Client: The target is an NYN domain-containing protein.

Target sequence: MPGLFIFMEKRRAIIFIDGSNFYHNSKSLINKPSKIDFKSLSKFICDNFKLELKEIRYYNAVPDISDNETIYYKHMGFLDRLKKQGIIVEERKLKKIKELKIKIEKGIDVMIASEMIRKTLVEKKCEVCILISGDADFIPAMQIIKDAGYEVIICSPRYGFSNELRQGKFRYLVLKKEDLEKCS

Starting minibinder: MKEVVEELEKVLDIIDALLNGKPPKKEGRELKKLQKKYPKGFNMAMEIVSKIDPELAALVRRLVRNA

Predicted structure:
């Protein structure tokens, strides 16, 4: 009986963490957002929605070593700790190409959108994307995923959590200070 | 429907490659080929990119036009 319910009812979830957005949205709630145990946080979220946690992906822009060597190595140490927990870390350099006039955090958003579509519609590795970001700019990608019969659930601290996301047709979870502290 | 999604993903990957420093002229030619062959997938990708960064969308359209 229990094995049948697990097989029949638990959808697979992949967590997509917008690193810069989460850091900025959580830094007023907790002292050191870099101390968050994203494995614990992902488990907490999946348990809340009765999902099977399949994979955790962390998307981040890497500072240029030539700008500040100390900040660069501190950042790389943080990413190495995530990798040791089995978190898949996706990186882009902050350096801009000569012909592009965009901010690197927006390029990270393109990569996240592409990866959510790939993991659902192309690879069929999950039924649910859990997007840890408050940014409404993901809505067109989220809508495409939803229209194809998959789900995107959004999780973010209240600060910076777009009203458009919370007023849309997507399930969401506001991450509270106590939630983040339990995962520290 | 499957093919449209795969072409959408290809367009987004090329745009991501531009952001990762791949040559704009070469990638613009690939995007132009995809726009002509798979206009639905290309337009879906541009809808996503336009919401994320309108300036990136304008760059992509310019690269495709000039290819």
């Amino acid at each position: 009986m229990p094995g049948l319910f697990i097989f029949m009812e638990k959808r697979r979830a992949i967590i997509f963490i917008d690193g810069s957005n989460f850091y900025h949205n959580s830094k007023s709630l907790i002292n050191k957002p870099s101390k968050i145990d994203f494995k614990s946080l992902s488990k907490f979220i999946c348990d809340n929605f009765k999902l099977e946690l399949k994979e955790i992906r962390y998307y981040n822009a890497v500072p240029d070593i030539s700008d500040n060597e100390t900040i660069y190595y501190k950042h790389m140490g943080f990413l190495d700790r995530l990798k040791k927990q089995g978190i898949i870390v996706e990186e882009r350099k902050l350096k801009k190409i000569k012909e592009l006039k965009i901010k690197i955090e927006k390029g990270i958003d393109v990569m996240i959108a592409s990866e959510m579509i790939r993991k659902t519609l192309v690879e069929k590795k999950c039924e649910v994307c859990i997007l840890i970001s408050g940014d409404a700019d993901f809505i067109p990608a989220m809508q495409i995923i939803k229209d194809a019969g998959y789900e995107v659930i959004i999780c973010s601290p209240r600060y910076g959590f777009s009203n458009e996301l919370r007023q849309g047709k997507f399930r969401y979870l506001v991450l509270k200070k106590e939630d983040l502290e339990k995962c520290s | 429907m499957k093919e449209v999604v795969e072409e959408l993903e290809k367009v987004l990957d090329i745009i991501d490659a531009l952001l990762n420093g791949k040559p704009p002229k070469k990638e613009g030619r690939e995007l132009k080929k995809l726009q002509k062959k798979y206009p639905k997938g290309f337009n879906m990708a541009m809808e996503i990119v336009s919401k994320i960064d309108p300036e990136l969308a304008a760059l992509v359209r310019r690269l495709v036009r000039n290819a």

Consultant: All structures and binding changes discussed here are computer predictions, not laboratory measurements.

Client: The first design is G21M/E47L. The binder's loop residue G21 only grazes target I97, and its E47, on helix 3, just reaches target P140. What happens?

Consultant: The pair is computed to be unfavorable, so the starting sequence remains our template. L47 rests against target P140, but M21 finds no lasting partner. Binder I48 loses target P140 and binder L8 loses target I144, so the new contact may come at the expense of existing ones.

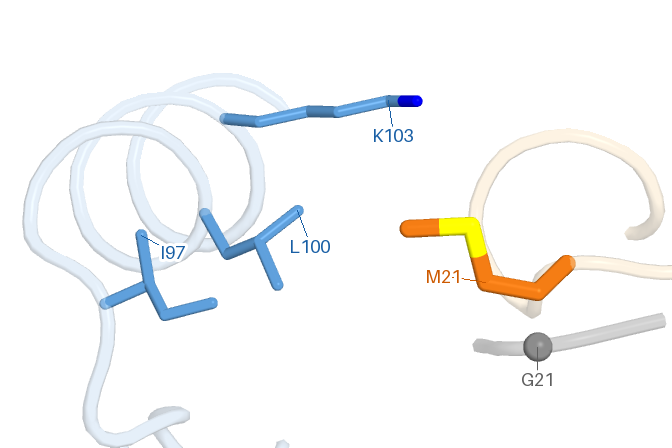
G21M is shown near target I97, L100 and K103, with the old side chain gray, the new one orange and target residues blue. Dashes in these pictures mark polar contacts in a single prediction; the text goes by what most predictions agree on, which may be fewer bonds.

Client: What about L8Q/L18I/I48E? Binder L8 lies against target I117 and I144, L18 skims target I97 and L100, and I48 covers target P140, A141 and I144.

Consultant: This is expected to be a much weaker binder, with no reliable placement on the target. Polar and charged groups probably suit that nonpolar patch poorly, though no single mutation can be blamed.

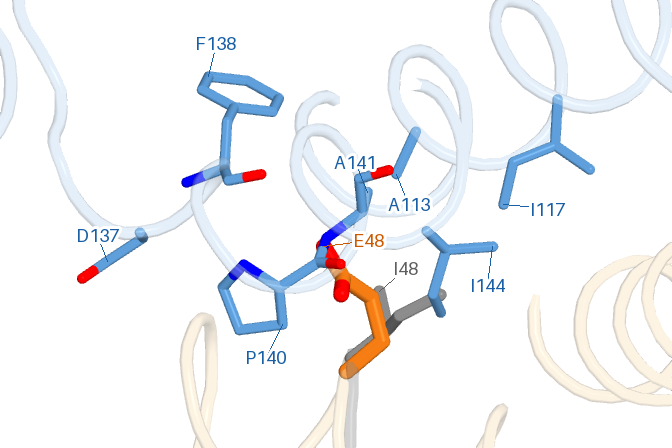
I48E is overlaid on the earlier design's pose, near target P140, A141 and I144.

Client: And L19F/I48R? Binder L19 touches target I102 and G107, while I48 sits on the patch around target P140.

Consultant: The combination is computed to be strongly unfavorable, and its binding geometry is uncertain. Arginine may be as hard to bury as glutamate, although the bulkier F19 could also contribute.

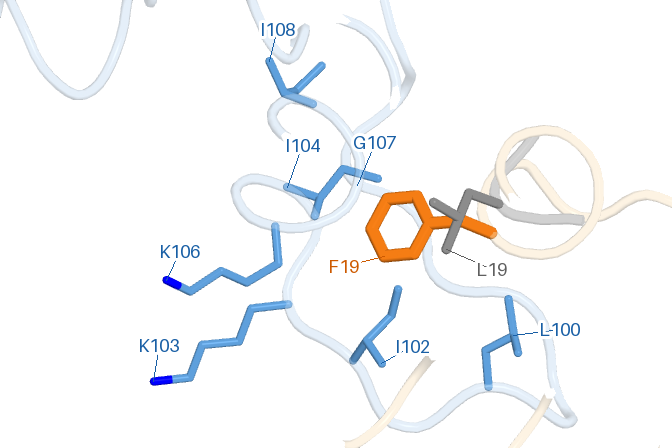
L19F is overlaid on the earlier design's pose, near target I102 and G107.

Client: Next is V5F/I52Q. Binder V5 meets target L121, and I52 nestles among target K106, D109, V110 and D137.

Consultant: A far weaker binder is expected, and no convincing complex emerges. Despite its charged neighbors, binder position 52 may need a hydrophobic side chain against target V110 and the carbon portions of the others. The effect of V5F cannot be separated out.

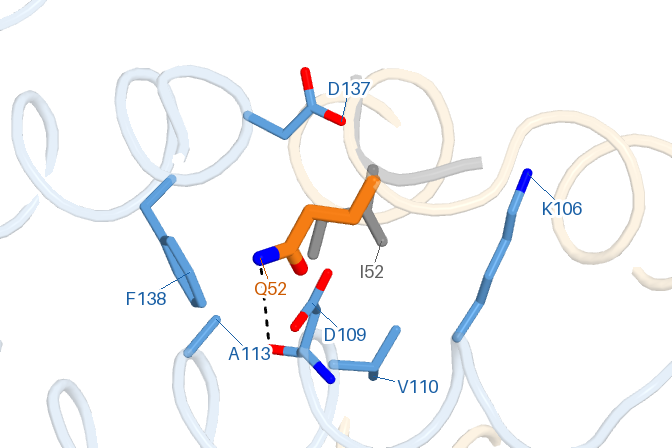
I52Q is shown among target K106, D109, V110 and D137.

Client: How does D16I fare? That aspartate, on the binder's helix 1, forms a salt bridge with target R92.

Consultant: It is computed to be strongly favorable, and this design becomes the template. I16 lies against target V110 and M111, while binder L19 leaves target G107 and gains a backbone hydrogen bond with target K95. A carboxylate beside those nonpolar residues plausibly costs more in lost hydration than its salt bridge repays.

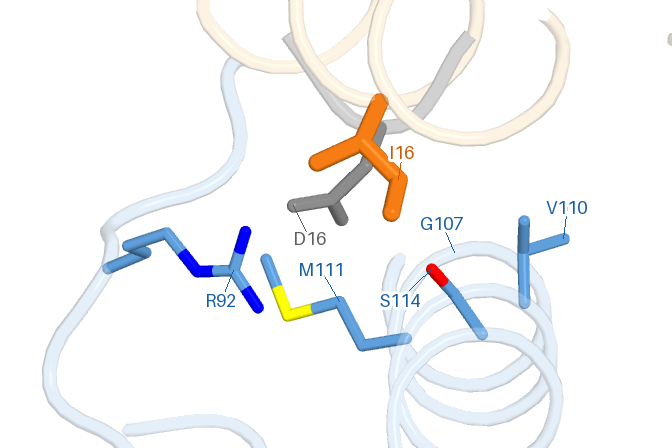
D16I is shown with target R92, V110, M111 and S114.

Client: Then comes L19K/I52A/D53Y. Binder L19 has that bond to target K95 and touches target I102. I52 fills its site, with a backbone hydrogen bond to target K106, which binder D53 also touches.

Consultant: These mutations are computed to be highly unfavorable, leaving no dependable bound arrangement. Charging one hydrophobic anchor and shrinking another is a likely cause, though D53Y may share the blame.

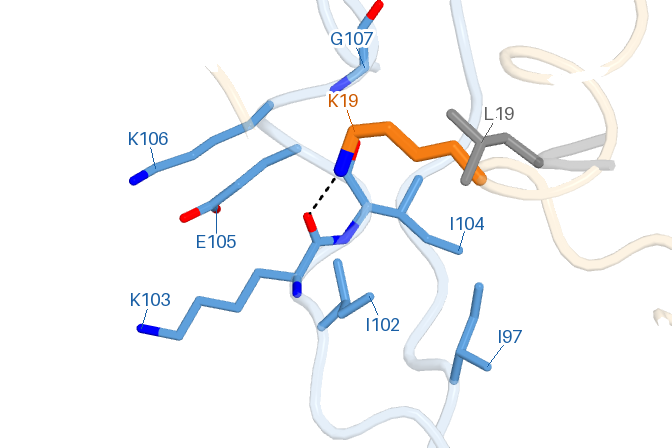
L19K is shown near target I97, I102 and G107.

Client: What does D13W do? Binder D13 hydrogen-bonds to target S114 and pairs with the charge of target R118.

Consultant: The design is expected to be a weaker binder. W13 still hydrogen-bonds to target S114 and spreads over target S114, E115 and R118, but the salt bridge is gone. The added surface apparently does not make up for it.

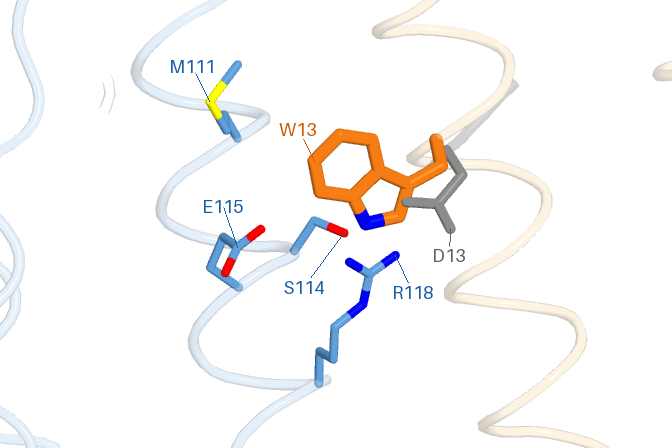
D13W is shown beside target S114, E115 and R118.

Client: And I52R alone, replacing the isoleucine surrounded by target K106, D109, V110 and D137?

Consultant: That is computed to be very unfavorable, and the binder has no well-defined position. The target's aspartates might look inviting for arginine, but the site seems to need compact hydrophobic bulk, consistent with the designs carrying glutamine or alanine there.

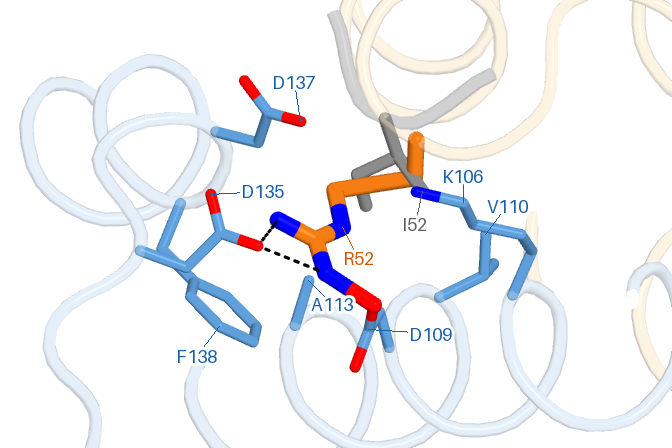
I52R is shown among target K106, D109, V110 and D137.

Client: Consider L12F/D13Y. Binder L12 rests on target S114, and D13 bonds with target S114 and R118.

Consultant: Here a much weaker binder is expected. F12 reaches target V110 as well as S114, but Y13 holds no steady contact. Binder I16 loses target V110 and M111, and binder L8 loses target I144. Crowding by the phenyl ring may compound the loss of the salt bridge.

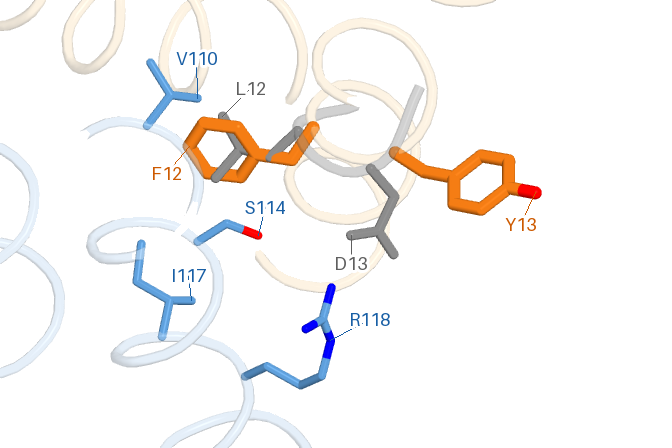
L12F and D13Y are shown with target V110, S114, I117 and R118.

Client: What of E9M/K51R? Binder E9 touches target V122 and forms a salt bridge with target R118, while K51 lies along target D137 and P140.

Consultant: This is expected to be a stronger binder, and both mutations join the template. M9 settles against target S114, I117 and R118. R51 keeps the lysine's contacts, adding salt bridges to target D137 and E164 and a hydrogen bond to the backbone of target A136. Binder D13 loses its bond to target S114. Arginine's broad charged tip probably helps by reaching several partners, but M9 may contribute too.

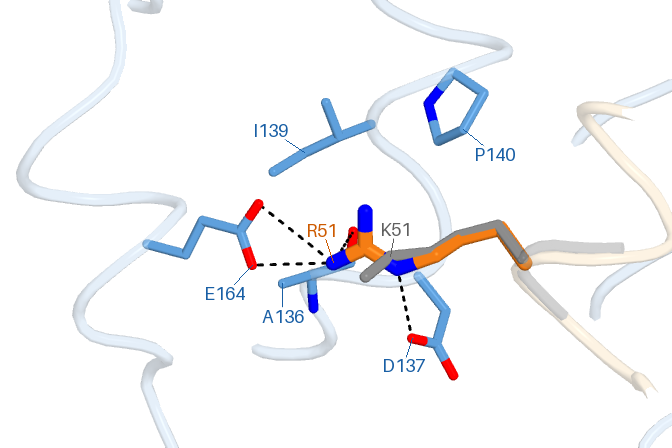
K51R is shown with target A136, D137, P140 and E164.

Client: How about I48K/L56D? Binder I48 still covers target P140, A141 and I144, and L56, on helix 4, only brushes target V110.

Consultant: The pair is computed to be severely unfavorable, with no trustworthy docking. Every charged replacement of I48 accompanies a large decline, suggesting it should stay hydrophobic, though each comes with other mutations.

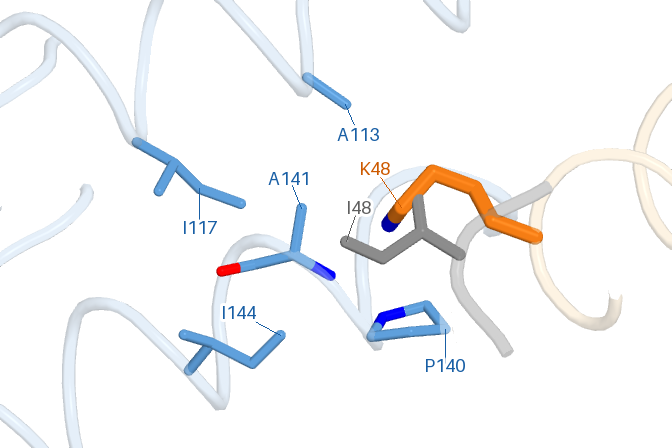
I48K is shown facing target P140, A141 and I144.

Client: Does N20D matter? Binder N20 makes only glancing contact with target R92.

Consultant: Binding is expected to be about the same, so the template stays. D20 does form a salt bridge with target R92, but competition from water may offset the attraction.

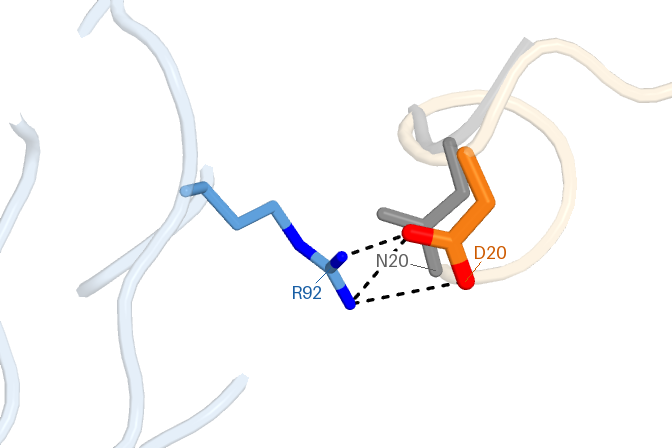
N20D is shown beside target R92.

Client: And E47Y, where the binder's glutamate hardly reaches target P140?

Consultant: It is computed to be roughly neutral and is not kept. Y47 leans on target P140, a contact that may be too peripheral to matter.

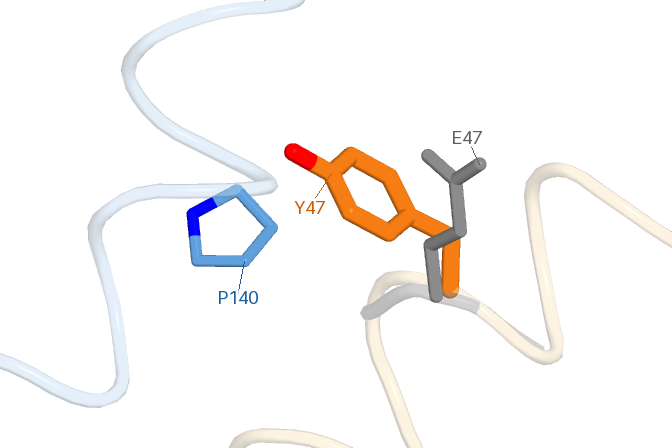
E47Y is shown beside target P140.

Client: Now R51K/L56R. Binder R51 bonds with target A136, D137 and E164, while L56 lightly touches target V110.

Consultant: A weaker binder is expected. K51 still meets target D137 and P140, but without arginine's polar bonds. R56 contacts target K103, while binder I16 loses target M111 and binder L59 loses target L100. This supports a role for R51, although L56R clouds the comparison.

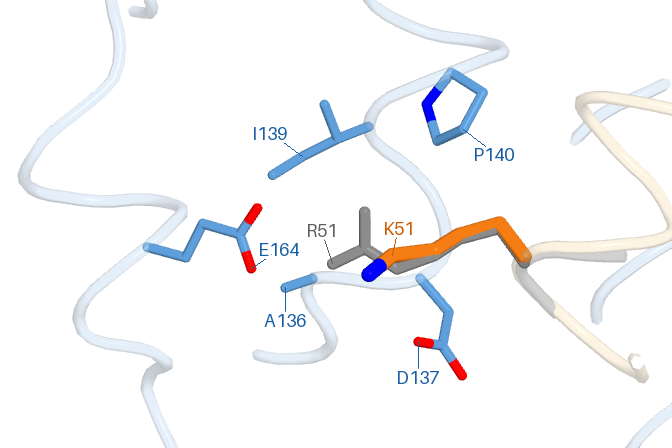
R51K is shown with target A136, D137, P140 and E164.

Client: What happens with I16N/N20D/D53S? In the template, I16 touches target M111, N20 grazes target R92, and D53 rests on target K106.

Consultant: Together they are computed to be favorable, and all are carried forward. N16 hydrogen-bonds to target R92 and S114, D20 forms a salt bridge with target R92, and S53 stays against target K106. Binder L19 also gains target V110. Like isoleucine, asparagine avoids a charge at position 16, and it may help orient target R92 toward D20. Since N20D alone changes little, the gain probably involves the other mutations or their combination.

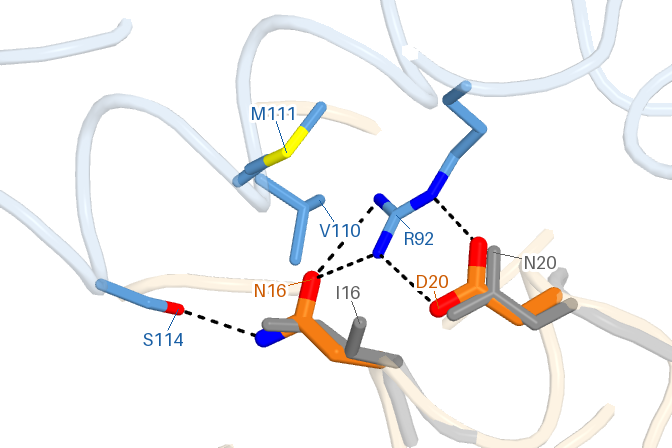
I16N and N20D are shown with target R92, V110, M111 and S114.

Client: And E47A/L59F? Binder E47 sits at the fringe of target P140, and L59 contacts target L100.

Consultant: Essentially no change in binding is expected, and the template stands. A47 remains marginal and F59 keeps the contact with target L100, so both positions appear to allow some variation.

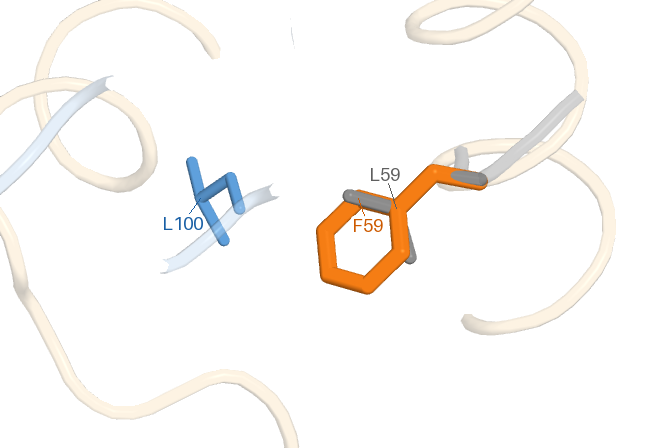
L59F is shown beside target L100.

Client: Which design comes out best overall?

Consultant: The one carrying E9M/D16N/N20D/K51R/D53S relative to the start. It is expected to be a much stronger binder than the original, and its interface is predicted with confidence.

Final sequence: MKEVVEELMKVLDIINALLDGKPPKKEGRELKKLQKKYPKGFNMAMEIVSRISPELAALVRRLVRNA

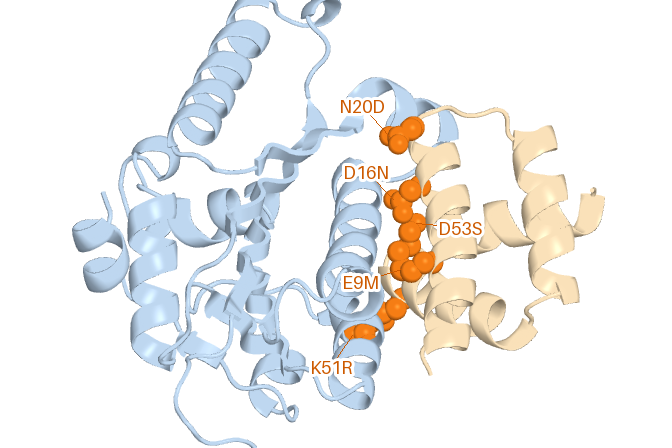
The final complex is shown with the target pale blue, the binder pale orange and the side chains that differ from the start as orange spheres.

Client: So what does this target want from a binder?

Consultant: The predictions favor a hydrophobic center of aliphatic side chains: binder I48 on target P140, A141 and I144, binder I52 and L19 beside target V110, and binder L8 and M9 against target I117. The evidence is most direct for I52, the only one of these mutated alone.

Around that center, they favor matched polar groups: binder D13 opposite target R118, and binder R51 reaching target D137 and E164. Binder position 16 does better uncharged, either as isoleucine or as asparagine in the company of D20 and S53. Positions 20, 47 and 59 seem more tolerant.

They argue against charge at binder position 48, polar or very small residues at 52, and aromatics in place of D13. An extra contact alone does not promise stronger predicted binding, especially when it displaces an existing one.